A binder at this site has to cover a surface where polar and charged side chains mingle with a few hydrophobic ones. Burying hydrocarbon is favorable, but every polar group stripped of its water needs a new partner. The target is a DUF2218 domain-containing protein from Actinomycetes, and the binder is a 115-residue nanobody. All structures and binding outcomes here are computational estimates, and none has been measured.

Target sequence: MTTHKTTLRSHADVSTPRGERWRKQLASHLGRRCEVVHDDDTITLLLAGGACAMTYDDTALHLAATGPDEGALSQVRHVIAVHLERFAADEGLHVVWDRA

Starting nanobody: QVQLQESGGGLVQPGGSLRLSCAASGSIASLDSMGWYRQPPGKQREWVATIFRSGRIIYADSVKGRFAISRDNAKNTVYLQMNDLKPEDTAVYYCNALKDLKISWGQGTQVTVSS

This is the structural model for those sequences.
């Protein structure tokens, strides 16, 4: 049987000078209802059947969503995007996911 | 946590149709998504379809054009219409729901496609 290919991945680079702020707000807000893992410069939320790892630099918030199948991956992407776009409504951010 | 109960499974011939239902214990309008998975005999559970709160729908490639997910918010129920059924669609079908970052699962309903 399949499958040892058990992790699907999708990435988004969200252009913003406020990546630290948005990462902190996502972790603080969502972390009340999901597990939050801190590892060096990365914060990872475990939610919706998968995970989303977050880093940032001066120009962008970097999101790496993972899940065991396309349903779970899509759910992670949905939850992260809905919350980030709501938090950053003044900035007009839109999350565009690719498939790494 | 949302309580989910599937129904509508059964035995059907290849080429036939079946409609599965998934009743939720509370309002489905507040859920982030609902969806269907299936577990074929001896295989891992696999994703079938998802409907999001917005009404956006996604399907696994293996069922596109044959299956249709829908919902009735007034009845707090999600449906899976399965057409042109094939023996490889034989599986236990599970409903799930996403609420508050957590996934709830139903107990499953058996679908058998056989001559």
């Amino acid at each position: 049987m399949t499958t040892h290919k058990t992790t699907l991945r999708s990435h988004a680079d969200v252009s913003t000078p406020r990546g630290e702020r948005w990462r902190k707000q996502l972790a603080s807000h969502l972390g009340r209802r999901c597990e939050v893992v801190h590892d060096d410069d990365t914060i990872t939320l475990l939610l919706a059947g998968g995970a989303c790892a977050m880093t940032y630099d001066d120009t962008a918030l970097h999101l790496a969503a993972t899940g065991p199948d396309e349903g779970a991956l899509s759910q992670v992407r949905h939850v992260i995007a809905v919350h980030l776009e709501r938090f950053a409504a003044d900035e007009g951010l839109h999350v565009v996911w690719d498939r790494a | 946590q949302v309580q989910l109960q599937e129904s509508g499974g059964g035995l059907v011939q290849p080429g036939g149709s079946l409609r599965l239902s998934c009743a939720a214990s509370g309002s489905i309008a507040s859920l982030d998504s609902m969806g269907w998975y299936r577990q074929p005999p001896g295989k891992q559970r696999e994703w079938v379809a998802t409907i999001f709160r917005s009404g956006r729908i996604i399907y696994a490639d293996s069922v596109k054009g044959r299956f249709a997910i829908s919902r009735d918010n007034a009845k707090n129920t999600v449906y899976l219409q399965m057409n042109d059924l094939k023996p490889e669609d034989t599986a236990v079908y599970y409903c799930n729901a996403l609420k508050d970052l957590k996934i709830s699962w139903g107990q499953g309903t058996q679908v058998t496609v056989s001559s």

Numbering is sequential along each chain, with no antibody scheme. Each candidate makes replacements in the best binder so far, called the reference. CDR1, CDR2 and CDR3 are the binder's variable loops.

## Candidate 1: positions 58, 98 and 103

The replacements are isoleucine 58 to methionine in CDR2, with leucine 98 to phenylalanine and isoleucine 103 to phenylalanine in CDR3. In the starting binder, Ile58 grazes target Ser74, Leu98 rests on target Ala48 and Gln75, and Ile103 also meets that alanine.

This binder is predicted to engage the target far less tightly than the reference does. It docks differently, with Met58 on target Cys34 and Ala48, Phe98 on target Leu46 and Ala51, and Phe103 on target Gly67 and Pro68. Two new rings may be too bulky for the original arrangement. The starting design remains the reference.

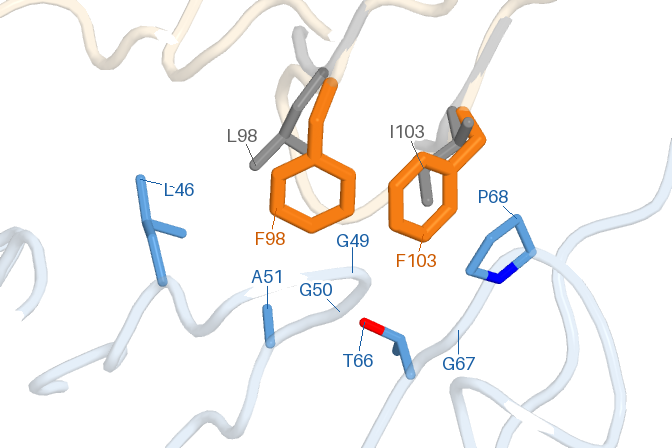
Leucine 98 and isoleucine 103 to phenylalanine near target Leu46, Ala51 and Pro68, with the old binder laid onto the new pose (old side chains gray, new ones orange, target residues blue). Dashes in these pictures mark polar contacts in a single prediction; the discussion ignores those that don't recur across predictions.

## Candidate 2: positions 98 and 100

Leucine 98 to methionine comes with aspartate 100 to valine. Leu98 lies against target Ala48 and Gln75, while Asp100 forms a salt bridge with target Arg33.

Carrying both, the binder forms a modelled interaction far weaker than that of the reference, and no reliable pose emerges. Valine cannot pair with arginine's charge, so the lost salt bridge is a plausible cause, though neither replacement is tested alone.

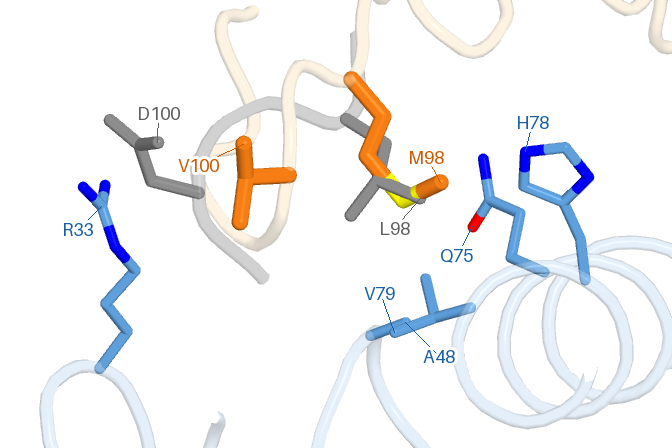
Leucine 98 to methionine and aspartate 100 to valine, with target Arg33, Ala48 and Gln75.

## Candidate 3: positions 52, 56 and 58

CDR2 receives phenylalanine 52 to glycine, arginine 56 to aspartate and isoleucine 58 to methionine. Phe52 covers Ser74, Gln75 and His78 on a target helix, Arg56 has no lasting contact, and Ile58 brushes target Ser74.

Predicted binding worsens greatly, and the binder's placement is uncertain. Removing the ring may leave a gap that this version of the loop cannot close.

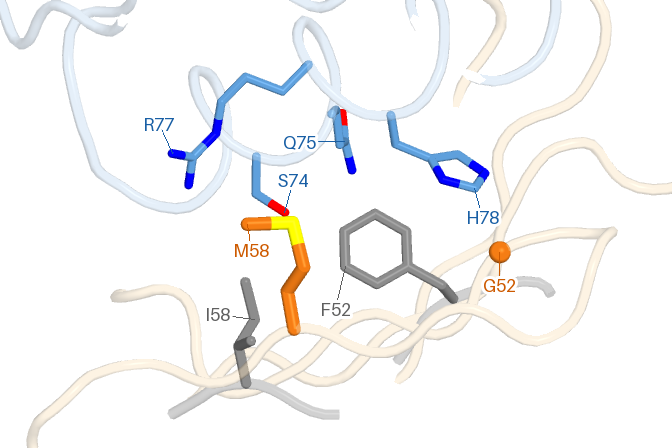
Phenylalanine 52 to glycine and isoleucine 58 to methionine, with target Ser74, Gln75 and His78.

## Candidate 4: positions 52 and 101

Phenylalanine 52 to arginine is paired with leucine 101 to tyrosine. Phe52 lies on the target helix. Leu101 nestles among target Leu30, Arg33, Cys34 and Leu47, and shares a backbone hydrogen bond with target Ala48.

Computed affinity goes sharply down, with no dependable pose to inspect. Tyrosine may fit poorly in leucine's niche, and arginine may be costly to bury against the helix.

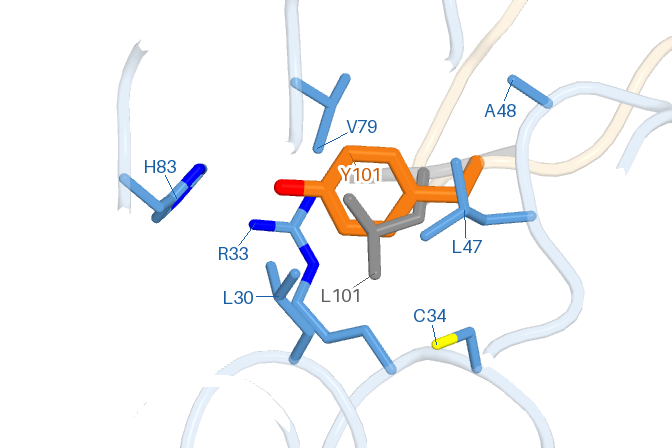
Leucine 101 to tyrosine, with target Leu30, Arg33, Cys34 and Leu47.

## Candidate 5: positions 54 and 58

Serine 54 to asparagine accompanies isoleucine 58 to methionine. Ser54 has no consistent partner, and Ile58 only just reaches target Ser74.

The binder bearing these is predicted to engage the target more tightly than the reference does, and it becomes the reference. Met58 now settles against target Ser74, while Asn54 skims target His78. Methionine's longer, unbranched chain probably reaches the helix more easily, although the asparagine may contribute too.

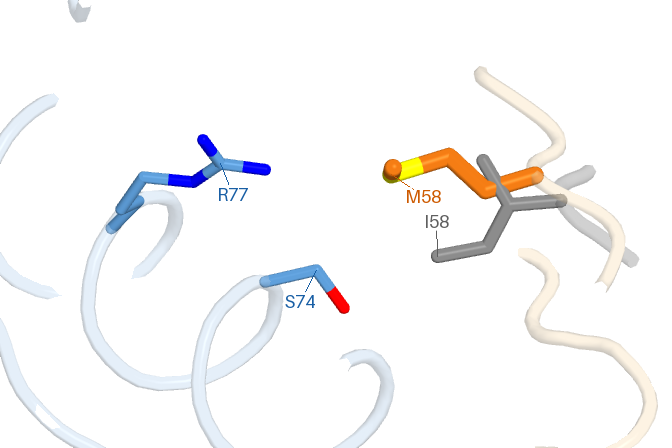
Isoleucine 58 to methionine, with target Ser74 and Arg77.

## Candidate 6: positions 33, 98 and 103

The replacements are serine 33 to threonine in CDR1, leucine 98 to serine and isoleucine 103 to methionine. Ser33 hydrogen-bonds to target Gln75, Leu98 contacts target Gln75 and Ala48, and Ile103 leans on the same alanine.

With these, the modelled interaction is far weaker than that of the reference, and no clear pose is found. Serine at 98 gives up hydrophobic surface, and threonine's extra methyl could disturb the hydrogen bond.

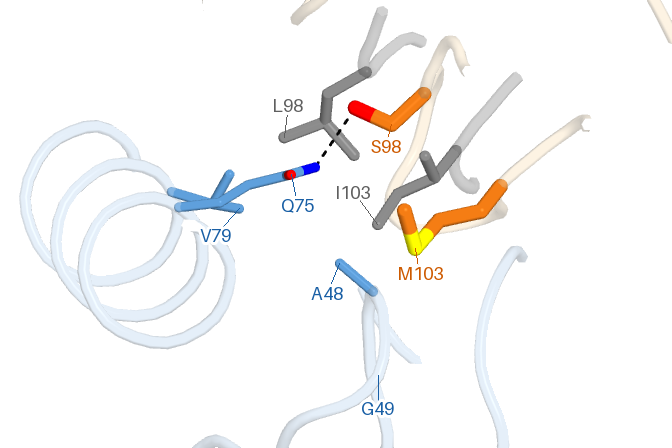
Leucine 98 to serine and isoleucine 103 to methionine, with target Ala48 and Gln75.

## Candidate 7: positions 50, 52 and 53

CDR2 takes threonine 50 to serine, phenylalanine 52 to glycine and arginine 53 to serine. Thr50 grazes target Gly71 and Ser74, Phe52 covers target Ser74, Gln75 and His78, and Arg53 has no regular contact.

Predicted binding improves, making this the reference. The binder shifts, with Ser50 hydrogen-bonding to target His78 and Ser53 to target Arg86. Binder Ser33 now rests on target His78, and binder Trp47 bonds to target Ser74. In exchange, binder Ser33 loses its bond to target Gln75, and binder Tyr37 leaves target Asp69.

Gly52 also appears in candidate 3, so its effect seems to depend on its neighbors. Shrinking three side chains together may let the loop reseat and trade ring packing for hydrogen bonds.

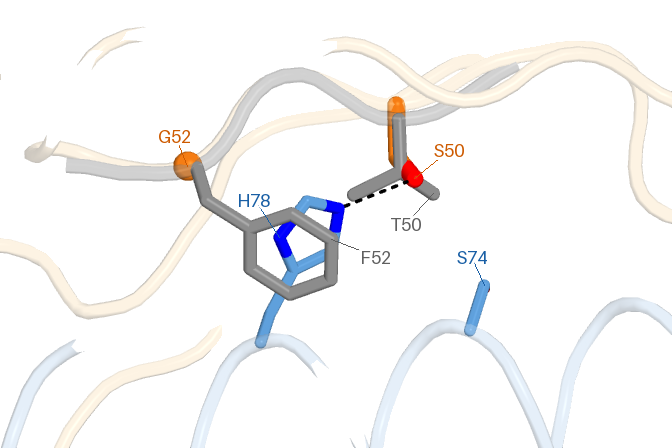
Phenylalanine 52 to glycine and threonine 50 to serine near target Ser74 and His78, with the old binder laid onto the new pose.

## Candidate 8: positions 56 and 103

Arginine 56 to aspartate joins isoleucine 103 to phenylalanine. In the shifted pose, Arg56 hydrogen-bonds to target His94 and the backbone of target Val95, while Ile103 scarcely reaches target Gln75.

Computed affinity goes up, and this becomes the reference. Phe103 lies against target Gln75, which also gains hydrogen bonds from binder Ser33 and Asn96. Asp56 sits near the like charge of target Glu85, so the gain more plausibly arises around the glutamine, though the replacements are not separated.

All three replacements from candidate 3 are now in the reference, which shows how much the surrounding sequence matters.

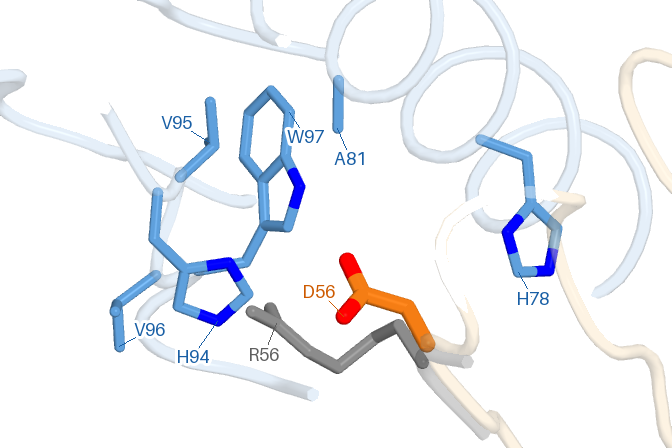
Arginine 56 to aspartate, with target His94, Val95 and Trp97.

## Candidate 9: positions 98 and 101

Leucine 98 to methionine comes with leucine 101 to alanine. Leu98 touches target Gln75 and Val79, and Leu101 touches target Arg33, Cys34, Leu47 and Val79.

This binder is expected to engage the target about as tightly as the reference, which is retained. Met98 keeps both partners, whereas Ala101 keeps only target Leu47. New hydrogen bonds, including binder Asp32 to target His83 and binder Asp100 to target His29, may offset the loss. The tolerance of Met98 also points toward Val100 as the problem in candidate 2, albeit in a different background.

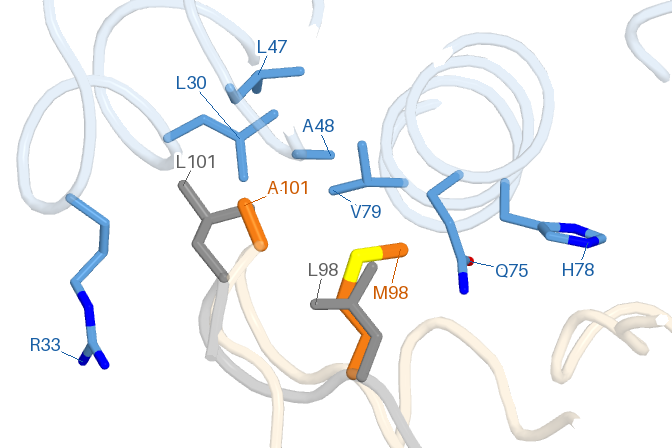
Leucine 101 to alanine and leucine 98 to methionine, with target Leu47, Gln75 and Val79.

## Candidate 10: positions 50, 52 and 103

Serine 50 to threonine and glycine 52 to phenylalanine restore two starting residues, alongside phenylalanine 103 to threonine. Ser50 bonds to target His78, Gly52 skims target His78 and Val82, and Phe103 covers target Gln75.

Carrying these, the binder forms a predicted interaction weaker than that of the reference. The pose shifts: Phe52 returns to target Gln75 and His78, and binder Tyr37 to target Asp69. Thr50 loses the histidine bond, and Thr103 merely brushes target Ala48. The ring at 52 may push the binder toward its earlier seating.

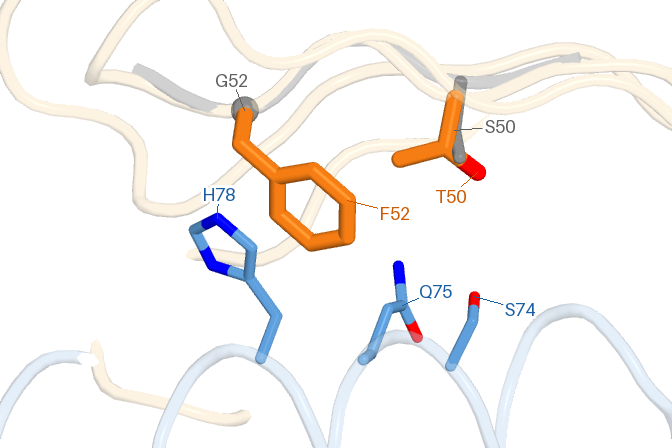
Glycine 52 to phenylalanine and serine 50 to threonine near target Ser74, Gln75 and His78, with the old binder laid onto the new pose.

## Candidate 11: positions 51 and 101

The replacements are isoleucine 51 to tyrosine and leucine 101 to tyrosine. Ile51 grazes target His78, and Leu101 occupies the niche at target Cys34 and Leu47.

Modelled binding worsens greatly. Tyr51 finds no stable partner, while Tyr101 contacts target Leu30, Arg33, Leu47 and Val79. The binder shifts, and its Asp100 regains the salt bridge with target Arg33, but contacts with target Gln75, His78 and Val79 are lost elsewhere. Accommodating the rings seems to compromise the fit along the helix.

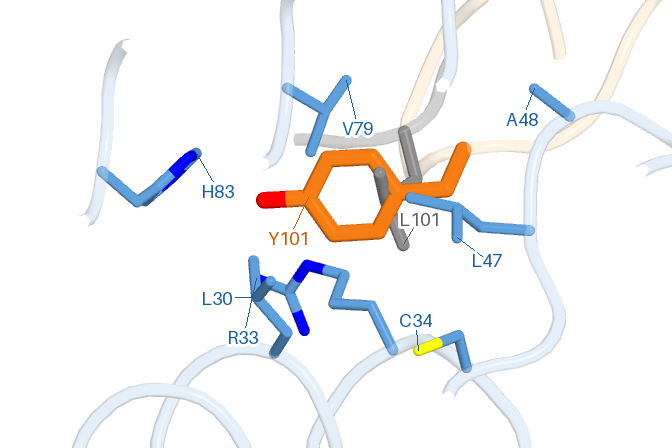
Leucine 101 to tyrosine, with target Leu30, Arg33, Leu47 and Val79.

## Candidate 12: positions 50 and 101

Serine 50 to glutamate is paired with leucine 101 to phenylalanine. Ser50 bonds to target His78, and Leu101 meets target Arg33, Cys34, Leu47 and Val79.

Predicted affinity drops steeply, and the pose is unresolved. Glutamate may be too long for serine's place. Every candidate with a ring at 101 has also fared badly, though always alongside another replacement.

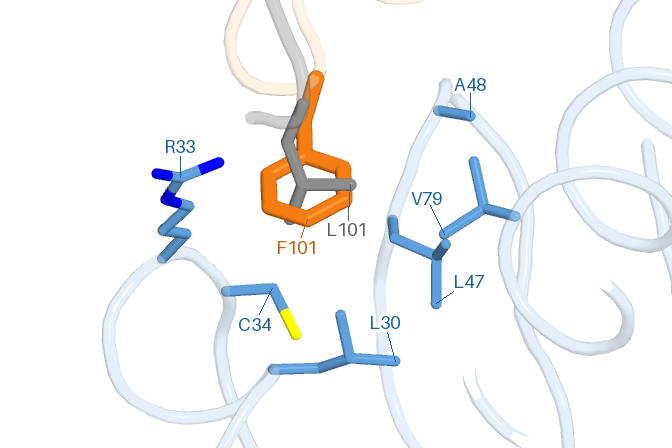
Leucine 101 to phenylalanine, with target Arg33, Cys34, Leu47 and Val79.

## Candidate 13: positions 33, 53 and 98

This candidate combines serine 33 to tyrosine, serine 53 to tyrosine and leucine 98 to arginine. Ser33 bonds to target Gln75 and rests on target His78, Ser53 bonds to target Arg86, and Leu98 contacts target Gln75 and Val79.

The binder is predicted to engage the target far less tightly than the reference does, and cannot be placed reliably. Crowding at the two serine sites and burial of a charge at 98 are both plausible causes.

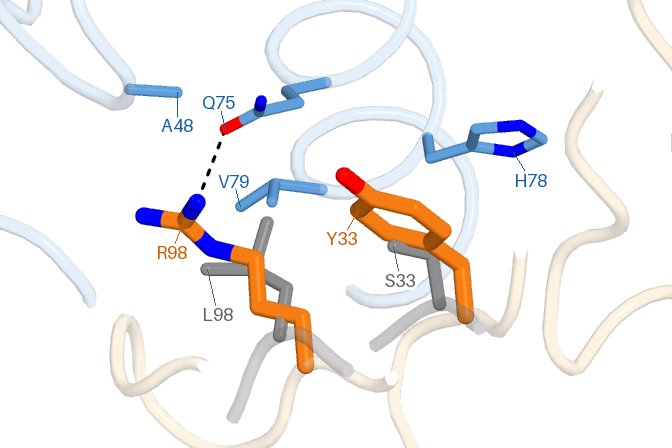
Leucine 98 to arginine and serine 33 to tyrosine, with target Gln75, His78 and Val79.

## Candidate 14: positions 29, 31 and 32

CDR1 receives alanine 29 to valine, leucine 31 to phenylalanine and aspartate 32 to serine. Ala29 and Leu31 brush target Arg86, and Asp32 lies against target Val79.

The computed interaction roughly matches that of the reference, which stays. Val29 and Phe31 make no lasting contact, while Ser32 still meets target Val79. That contact apparently does not need a charge.

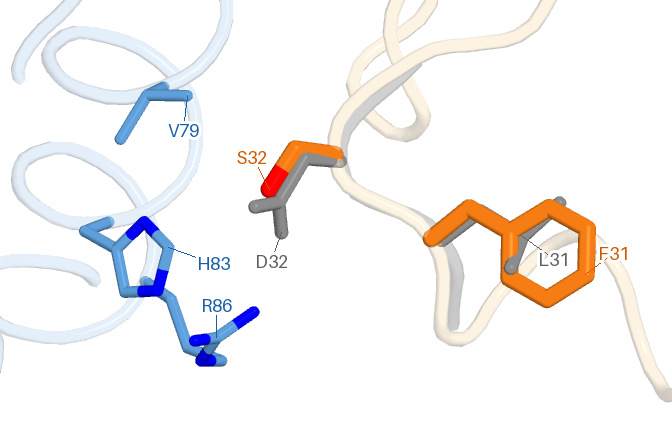
Aspartate 32 to serine and leucine 31 to phenylalanine, with target Val79, His83 and Arg86.

## Candidate 15: positions 30 and 31

Serine 30 to asparagine accompanies leucine 31 to methionine. Both old residues lightly touch target Arg86.

Predicted binding holds about level, and the reference is unchanged. Asn30 still grazes the arginine and Met31 has no firm contact, suggesting that these positions lie on a permissive rim.

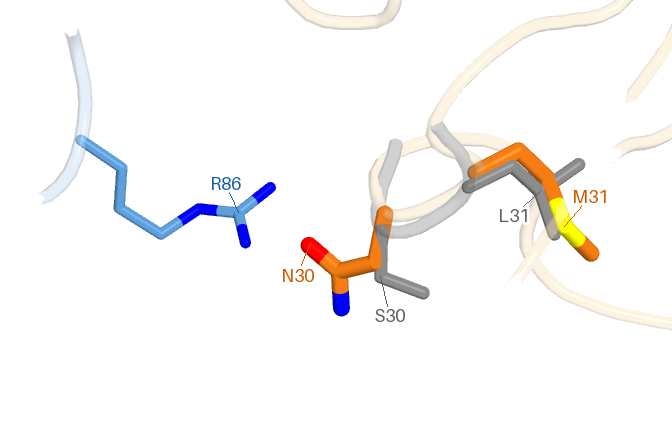
Serine 30 to asparagine and leucine 31 to methionine, with target Arg86.

## Candidate 16: positions 31, 32 and 33

The replacements are leucine 31 to isoleucine, aspartate 32 to glycine and serine 33 to aspartate. Leu31 skims target Arg86, Asp32 meets target Val79, and Ser33 engages target Gln75 and His78.

Expected affinity falls sharply, with no trustworthy pose. Since positions 31 and 32 accept other changes, a buried charge at 33 is the likelier cause, although glycine could also loosen the loop.

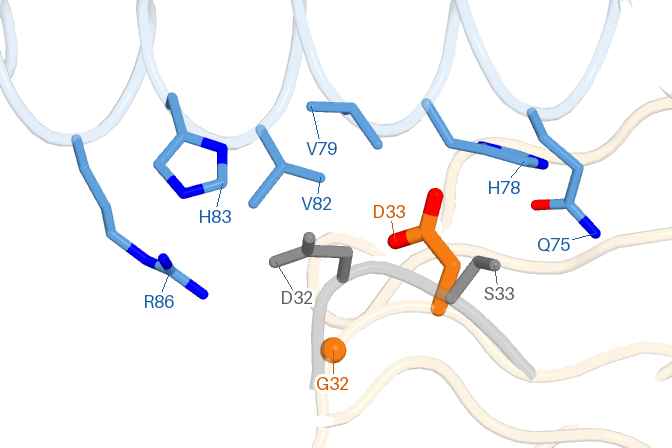
Serine 33 to aspartate and aspartate 32 to glycine near target Gln75, His78 and Val79, with the candidate laid onto the reference's pose.

## What this target wants

The best design overall is candidate 8, predicted to bind far better than the start, with a confidently modelled interface. It carries Ser50, Gly52, Ser53, Asn54, Asp56, Met58 and Phe103, accumulated from candidates 5, 7 and 8.

Final nanobody: QVQLQESGGGLVQPGGSLRLSCAASGSIASLDSMGWYRQPPGKQREWVASIGSNGDIMYADSVKGRFAISRDNAKNTVYLQMNDLKPEDTAVYYCNALKDLKFSWGQGTQVTVSS

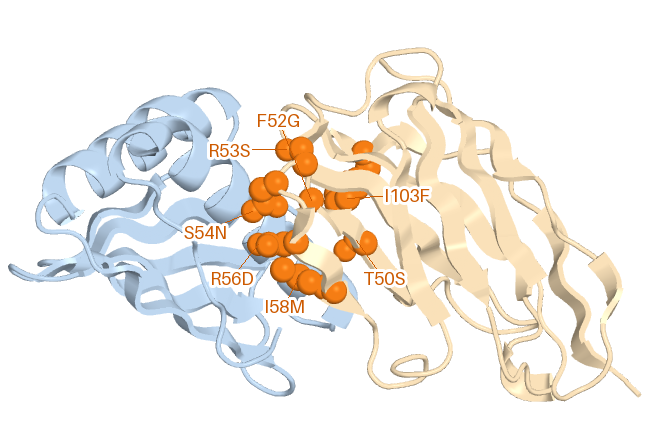
The final complex, with the target pale blue, the binder pale orange and the side chains that differ from the start as orange spheres.

The predictions favor a close fit along the target helix from Glu70 to Arg86. Target Gln75 is central, with hydrogen bonds from binder Ser33, Tyr37 and Asn96 and cover from binder Leu98 and Phe103. In CDR2, small residues are favored as a set: Gly52, with Ser50 bonding to target His78 and Ser53 to target Arg86. Binder Asn54 bonds to target Glu85, while binder Trp47 and Met58 lie along the helix.

In CDR3, the predictions favor leucine or methionine at 98, aspartate at 100 near target Arg33, and leucine or alanine at 101. Binder positions 29 to 31 appear tolerant. The changes to avoid, all inferred from combined replacements, are rings at 101, larger or charged residues at 33 and 50, and polar, charged or aromatic residues at 98. Above all, the predictions favor keeping the fit on the helix over gaining contacts elsewhere.